# Side-chain replacements in a minibinder for molybdopterin synthase

The target is the molybdopterin synthase catalytic subunit from Gammaproteobacteria.

Target sequence: MHALTRIQVTPAPFCVDHEYRLAASHHQDGAIVFFVGKVRDMNQGHAVNQLTLEHYPGMTERVLYGLADQARARFAVNNITIIHRVGTFSLGEEIVLVIVSAIHRHAAFMATEFIMDLLKSQAPFWKREVTEEGARWLSPTLQDSTAPEKWMNKE

Starting binder: DDEESVEAFVDHLFATNPIERIKNIAKEFFEAFKSQGLITKKAEKYYKEFKKAVKDKNATEEEKKEAYKKYVKELFLIAKAHQ

The two are predicted to dock like this:
Amino acid sequence: MHALTRIQVTPAPFCVDHEYRLAASHHQDGAIVFFVGKVRDMNQGHAVNQLTLEHYPGMTERVLYGLADQARARFAVNNITIIHRVGTFSLGEEIVLVIVSAIHRHAAFMATEFIMDLLKSQAPFWKREVTEEGARWLSPTLQDSTAPEKWMNKE
Amino acid sequence: DDEESVEAFVDHLFATNPIERIKNIAKEFFEAFKSQGLITKKAEKYYKEFKKAVKDKNATEEEKKEAYKKYVKELFLIAKAHQ
């Protein structure tokens, strides 16, 4: 059986229903987990009107394929979809989709969280917010910077 | 264009991250490319030179940044040729 790895970095909106159906095509998987990340109206205590994500084309895709490989090395999973949008977004827009299928739910949940933790800390996205106070470039949060440590300290 | 993108990426990374996080990002790039069979001798050389620069107590921030740029430029060329 050939496992699906589907990676896209794109300005285009994704269709969650379509991507779910692609990931759910194998009857032997008993679990599918998906995560949708959206633009929120609060960041660092300030109202956010607009979020811009830039990336380094080619490099970003290689990193995401690497995250999928790492997830497969750690967890018994079958299908992995990672779609990340770039460009400028308004409040409530969907910006990231991660789907993982597996025979068992534990592996699907763990792999999804693993991918998201490493994606937020390692993927070379540049974030710029536009608020009522002006535009500014964002640094990673402490939580984003430290989230991967739980996957490194499993001893 | 492509050269400018690498310069902007590296400038942004060094401006917004401590050196330890930059080291970790460099490692994750290396592992991602290696797992896909894409690491060349040249990429490995530049990665080692960056790591050496970070360990060198006498290296300036600019020297570390320049070593990182050489590494990322090589990875960019590999990624472009692969895609």

All complexes are computed models, and all binding outcomes are predicted from them rather than measured.

## 1. Phe29 and Gln36

The first mutant puts tryptophan in place of Phe29 and valine in place of Gln36, both on binder helix 2. Phe29 rests against target Met59, Val63 and Pro124, while Gln36 hydrogen-bonds to target Arg62.

Relative to the start, the pair seems to disfavor predicted complex formation, so the start remains the working design. No reliable pose emerges. Valine cannot make glutamine's side-chain hydrogen bonds, but either replacement could be responsible.

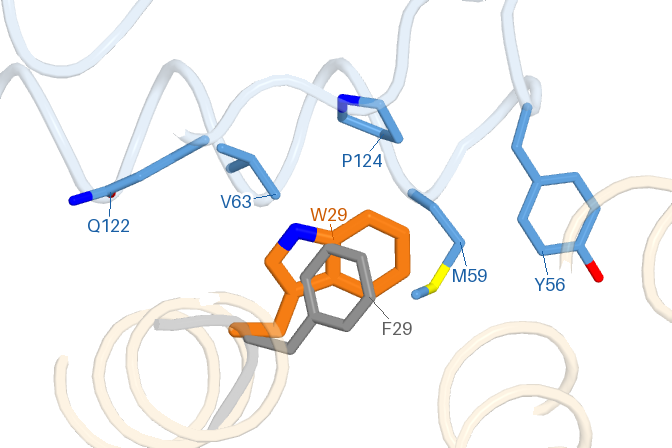
Tryptophan (orange) in place of Phe29 (gray), overlaid on the earlier pose, with target Met59, Val63 and Pro124 (blue). Each close-up shows one of several predicted models, with close polar atoms joined by dashes; the description keeps to bonds found in a majority of the models.

## 2. His82

Glutamine goes in place of His82, a helix 4 residue that grazes target Arg62.

In the model, this mutant looks like neither a better nor a worse binder than the working design, and is not kept. Gln82 finds no steady partner, suggesting a peripheral position. Elsewhere, binder Glu28 gains a hydrogen bond to target Gln122.

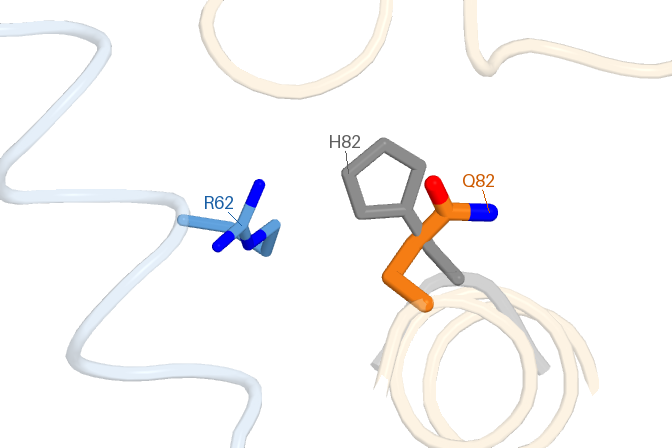
Glutamine in place of His82, with target Arg62.

## 3. Val72 and Ala79

Helix 4 takes lysine in place of Val72, which touches target Tyr56, and valine in place of Ala79, which touches target Gly58.

If both replacements are made, binding is expected to be poorer, and neither is kept. The pose is uncertain. A partly buried charge or crowding by the branched valine could be the cause.

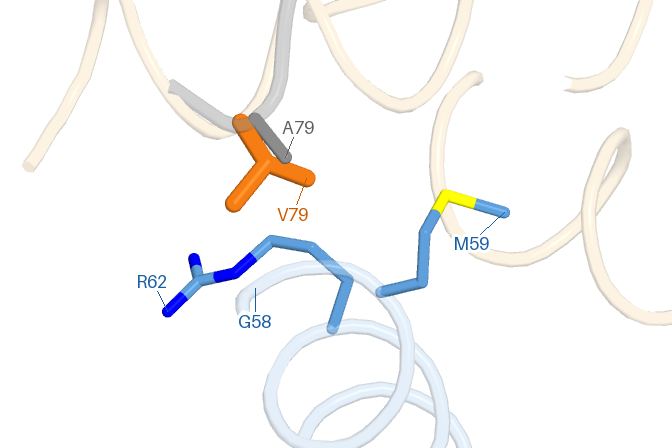
Valine in place of Ala79, overlaid on the earlier pose, with target Gly58, Met59 and Arg62.

## 4. Ala32

This mutant has lysine in place of Ala32, whose methyl group on helix 2 meets target Val63.

Relative to the working design, lysine seems to disfavor the modelled complex and is dropped. The binder cannot be placed reliably, but a long, charged side chain plausibly fits badly at this close nonpolar contact.

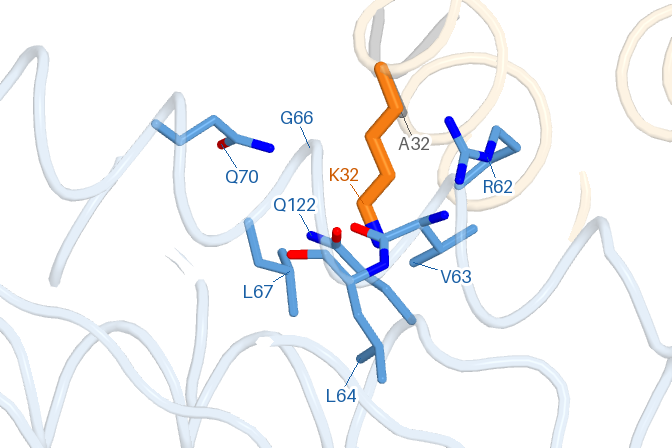
Lysine in place of Ala32, overlaid on the earlier pose, with target Val63, Gly66 and Leu67.

## 5. Phe33

Leucine goes in place of Phe33, which reaches from helix 2 to target Met59 and Arg62.

The mutant looks like neither a stronger nor a weaker predicted binder, and Phe33 stays. Its contacts are unresolved, though the tie suggests that another hydrophobic group can substitute for the ring.

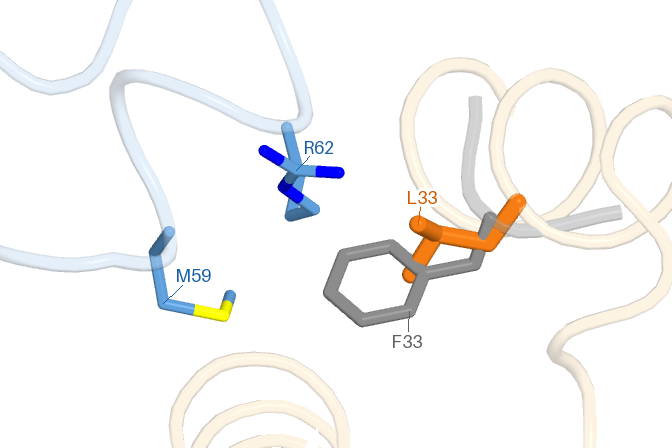
Leucine in place of Phe33, overlaid on the earlier pose, with target Met59 and Arg62.

## 6. Phe33

Next comes arginine in place of Phe33, at the same contact with target Met59 and Arg62.

With this replacement, predicted binding is poorer, so Phe33 stays again. There is no dependable pose. Since leucine is tolerated, the likely problem is a positive charge beside the target's nonpolar Met59 and like-charged Arg62.

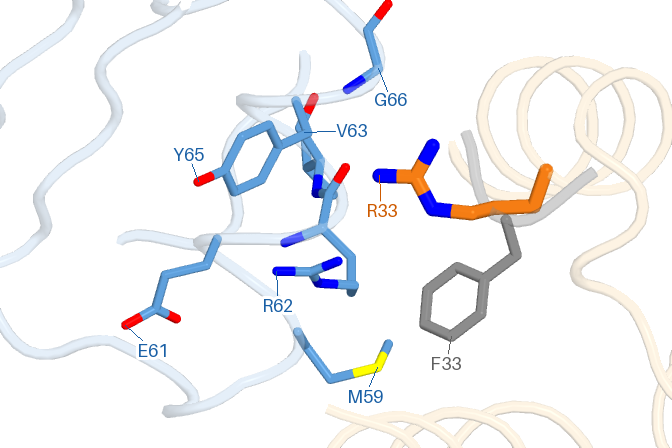
Arginine in place of Phe33, overlaid on the earlier pose, with target Met59 and Arg62.

## 7. Glu28 and Gln36

Helix 2 takes serine in place of Glu28, which touches target Gln122, and tyrosine in place of Gln36, the hydrogen-bond partner of target Arg62.

Relative to the working design, the pair is predicted to disfavor complex formation and is discarded. The geometry is uncertain. Both mutants lacking Gln36 fare worse, hinting that its hydrogen bonds matter, though neither isolates it.

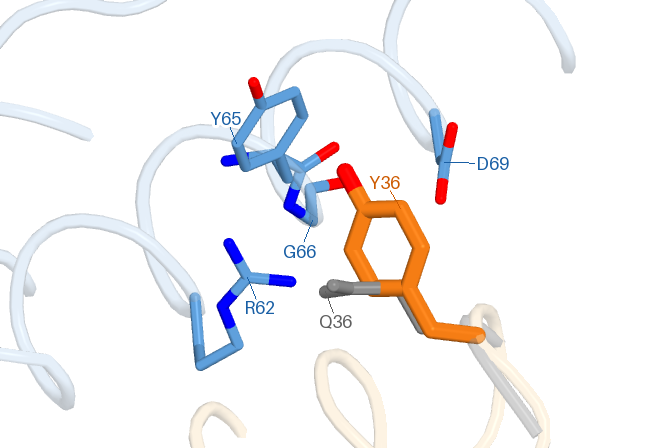
Tyrosine in place of Gln36, overlaid on the earlier pose, with target Arg62, Tyr65 and Asp69.

## 8. Asn17 and Ala79

Phenylalanine goes in place of Asn17, a loop residue brushing target Pro140, and glutamate in place of Ala79, beside target Gly58.

The modelled mutant looks about as good a binder as the working design, which stands. Phe17 meets target Trp126 and Trp137, and Glu79 forms a salt bridge with target Arg62. Binder Val6 and Phe76 lose target Tyr56, however, so gains and losses may cancel.

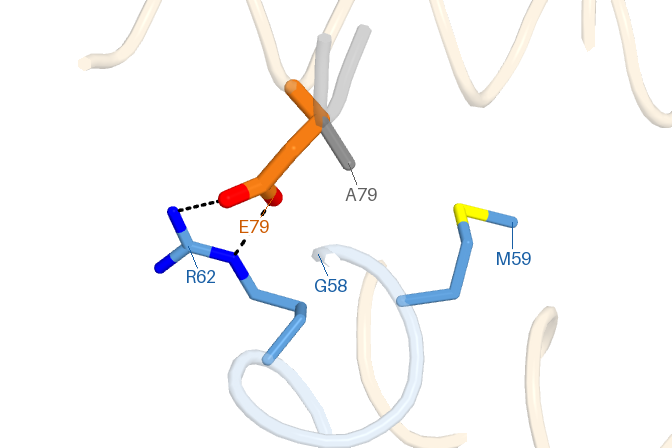
Glutamate in place of Ala79, with target Gly58, Met59 and Arg62.

## 9. Asn17

The only change is leucine in place of Asn17, at the light contact with target Pro140.

If this replacement is made, binding is expected to be comparable, and Asn17 stays. Leu17 reaches target Trp137 and the pose shifts: binder Leu13 and Ile25 meet target Trp126, while binder Phe29 leaves target Val63. This appears to be another even exchange.

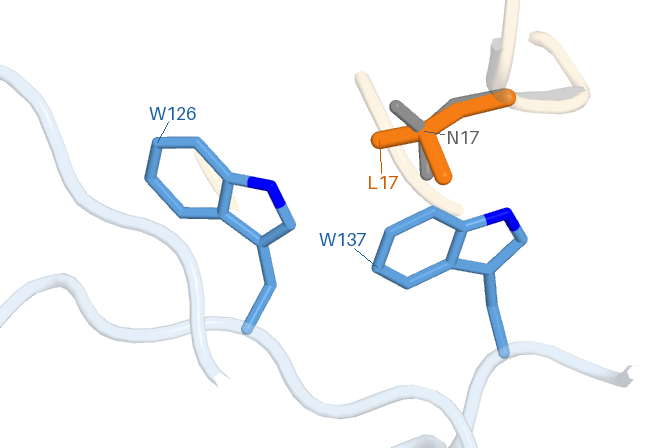
Leucine in place of Asn17, with the old binder overlaid on the new pose beside target Trp126 and Trp137.

## 10. Glu28

Helix 2 takes phenylalanine in place of Glu28, which lies against target Gln122.

Relative to the working design, phenylalanine seems to favor predicted complex formation strongly, and this mutant becomes the working design. The ring contacts target Val63, Leu67, Gln70, Leu118 and Gln122, and binder Ile25, Ala32 and Ser35 gain contacts too. It probably buries a largely hydrophobic patch of helical surface that suits a carboxylate poorly.

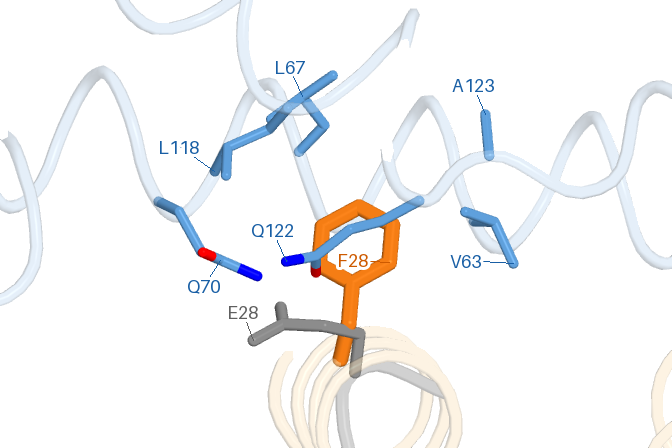
Phenylalanine in place of Glu28, with target Val63, Leu67, Gln70, Leu118 and Gln122.

## 11. Phe9

Asparagine goes in place of Phe9, the helix 1 ring lying against target Pro124 and Trp126.

In the model, this looks like a far worse binder than the working design, and Phe9 stays. No reliable pose emerges. A small polar amide presumably cannot reproduce aromatic packing against proline and tryptophan.

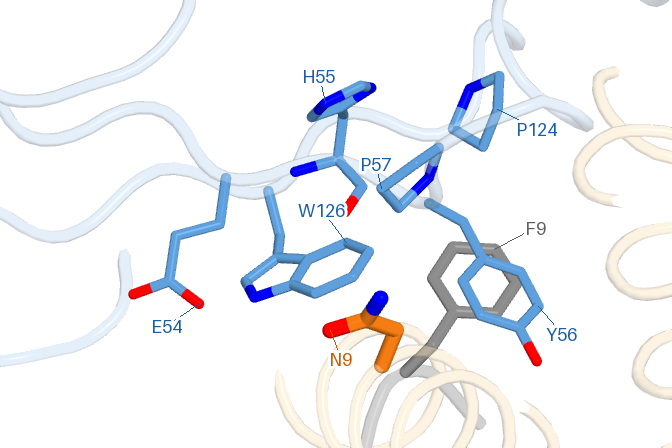
Asparagine in place of Phe9, overlaid on the earlier pose, with target Tyr56, Pro124 and Trp126.

## 12. Gln83

The binder's C-terminus takes leucine in place of Gln83, which skims target Pro57 and Gly58.

With leucine here, binding is expected to be poorer, so Gln83 stays. Leu83 rests on target Gly58, while binder His82 loses target Arg62. These small changes do not clearly explain the decline.

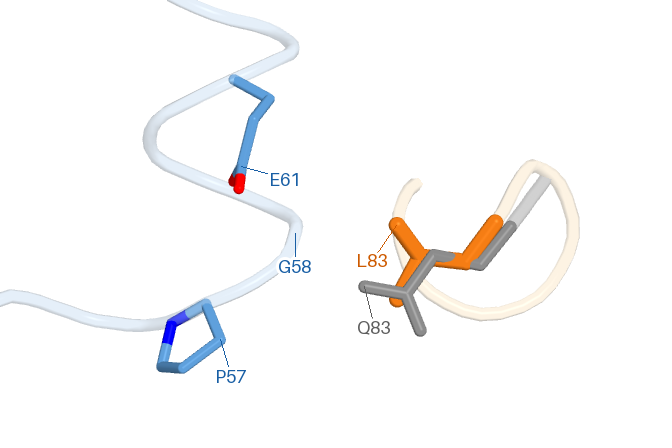
Leucine in place of Gln83, with target Pro57, Gly58 and Glu61.

## 13. Asn24 and Val72

This mutant combines leucine in place of Asn24, on helix 2, with phenylalanine in place of Val72. Asn24 just reaches target Gln122, and Val72 now contacts target Met59.

Relative to the working design, the pair seems to disfavor the modelled complex strongly and is dropped. Neither new side chain is placed reliably. Both mutants lacking Val72 fare worse, which may reflect limited room there, but each carries a second replacement.

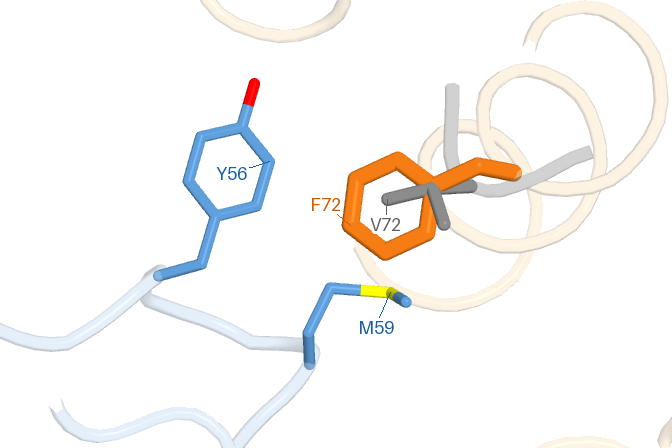
Phenylalanine in place of Val72, with target Tyr56 and Met59.

## 14. Phe29

Tryptophan in place of Phe29 is now tried alone. The existing ring touches target Met59, Val63 and Pro124.

The mutant looks like a better predicted binder and becomes the working design. Trp29 keeps those partners and hydrogen-bonds to the backbone of target Gln122, although some neighboring contacts loosen. The indole NH, which phenylalanine lacks, probably supplies the advantage. Mutant 1 may therefore have suffered from its Val36, or from lacking Phe28.

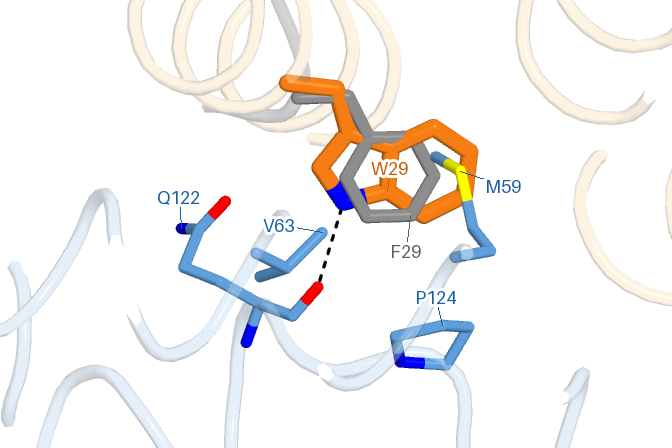
Tryptophan in place of Phe29, with target Met59, Val63, Gln122 and Pro124.

## 15. Asp2 and Ser5

Helix 1 takes leucine in place of Asp2, which has no steady target partner, and lysine in place of Ser5, which grazes target Tyr56.

If both replacements are made, binding is expected to be better, and both join the working design. Leu2 rests on target Tyr56. Lys5 lies along target Tyr56 and Trp126, forms a salt bridge with target Glu54 and makes a backbone hydrogen bond to Trp126. Binder Phe76 and Lys80 also gain contacts with these rings. Fuller coverage of this aromatic surface probably helps, though the credit cannot be divided.

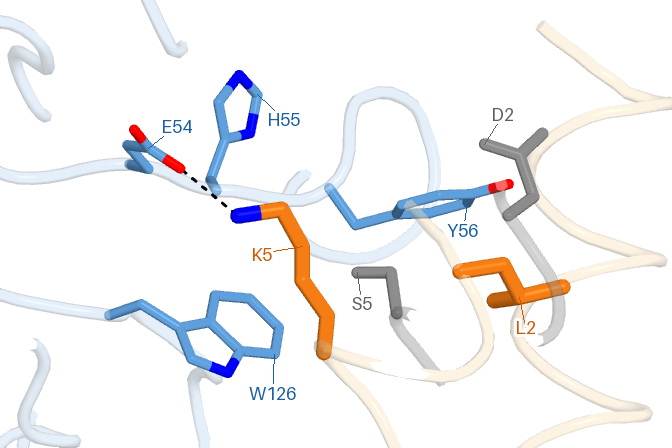
Leucine in place of Asp2 and lysine in place of Ser5, with target Glu54, Tyr56 and Trp126.

## 16. Lys5

Tyrosine goes in place of Lys5, the partner of target Glu54, Tyr56 and Trp126.

Relative to the working design, tyrosine seems to leave predicted complex formation unaffected, so Lys5 stays. Tyr5 contacts both target rings and hydrogen-bonds to Trp126. The salt bridge appears dispensable when that surface remains covered.

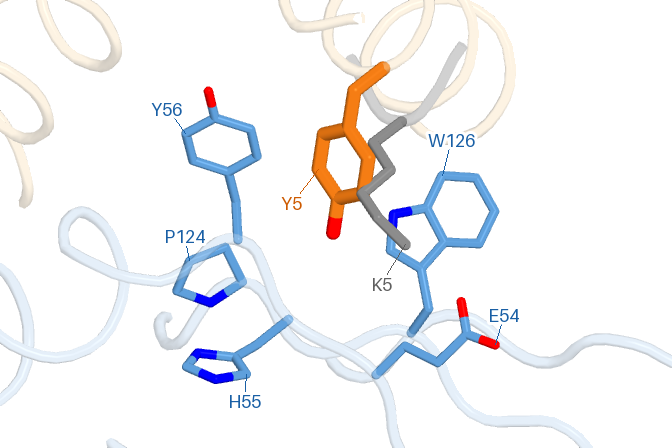
Tyrosine in place of Lys5, with target Glu54, Tyr56 and Trp126.

## 17. Lys80

Helix 4 takes isoleucine in place of Lys80, which leans on target Tyr56.

The modelled mutant looks like neither a better nor a worse binder, and is not kept. Ile80 holds the same contact, suggesting that lysine contributes through its hydrocarbon stem more than its charge.

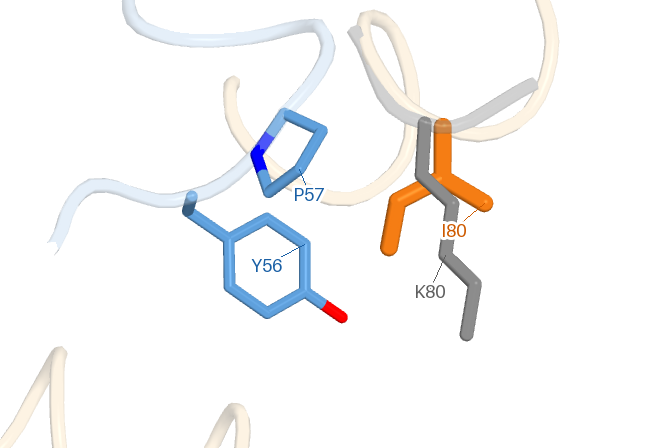
Isoleucine in place of Lys80, with target Tyr56 and Pro57.

## 18. Arg21 and Phe76

Proline goes in place of Arg21, on helix 2, and tyrosine in place of Phe76, on helix 4. Arg21 touches target Ser145 and forms a salt bridge with target Glu149. Phe76 contacts target Tyr56, Met59 and Trp126.

With both replacements, predicted binding is poorer, and neither is kept. Pro21 only brushes Ser145, Tyr76 misses Trp126, and binder Leu2 and Lys80 lose Tyr56. The missing salt bridge, proline's backbone constraint or the added hydroxyl could each contribute.

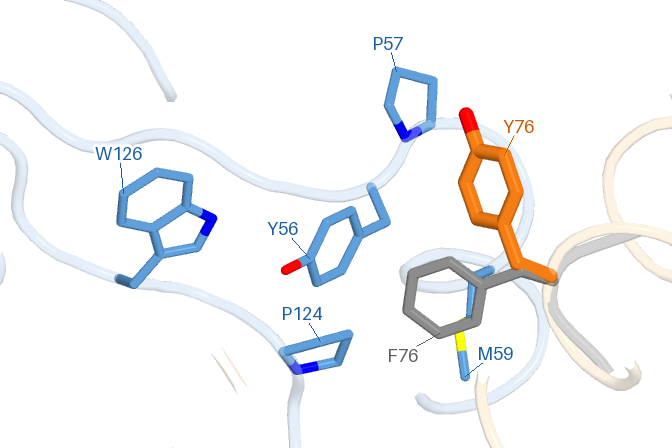
Tyrosine in place of Phe76, with target Tyr56, Met59 and Trp126.

## 19. Ala32

This mutant has glutamine in place of Ala32, now in light contact with target Arg62 and Gly66.

Relative to the working design, glutamine seems to disfavor the modelled complex strongly and is discarded. Gln32 meets Gly66, but binder Phe28 loses target Gln70, and binder Lys5 loses its salt bridge and backbone hydrogen bond. As with lysine at position 32, extra length probably keeps the helix from seating properly.

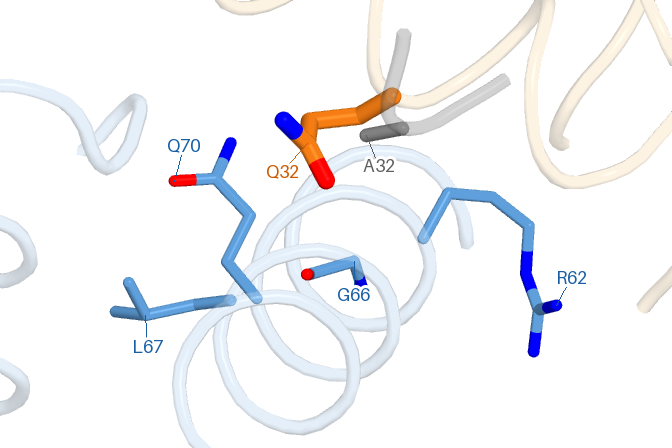
Glutamine in place of Ala32, with target Arg62, Gly66, Leu67 and Gln70.

## The final design and what the target wants

Mutant 15 is the best overall, and is predicted to bind far better than the start. It carries the replacements Leu2, Lys5, Phe28 and Trp29.

Final binder: DLEEKVEAFVDHLFATNPIERIKNIAKFWFEAFKSQGLITKKAEKYYKEFKKAVKDKNATEEEKKEAYKKYVKELFLIAKAHQ

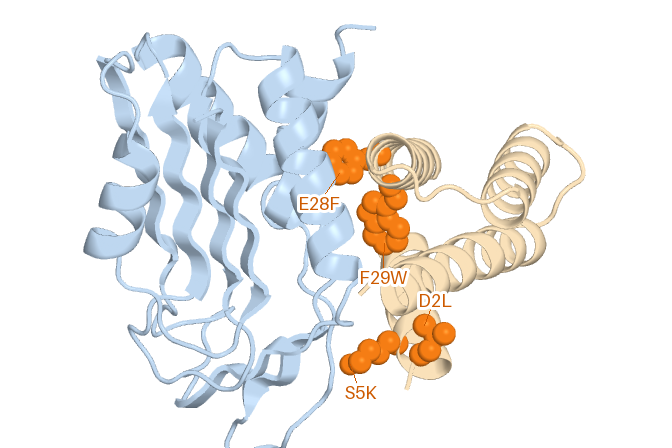
The whole final complex, with the target pale blue, the binder pale orange and side chains that differ from the start as orange spheres.

The predictions favor an aromatic core on binder helix 2: phenylalanine at 28 for the patch around target Leu67 and Leu118, and tryptophan at 29 to combine nonpolar packing with a hydrogen bond to the backbone of target Gln122. Beside them, position 32 does best small and position 33 hydrophobic.

Around target Tyr56, Pro124 and Trp126, they favor binder Phe9 and a long or aromatic side chain at 5, accompanied by Leu2 and Phe76. Binder Gln36 and Arg21 offer polar partners to target Arg62 and Glu149, respectively, although neither is tested alone.

The predictions argue against long side chains at binder position 32, positive charge at 33, a small polar residue at 9 and, less certainly, bulk at 72. Added hydrophobic contacts from position 17 bring no predicted gain.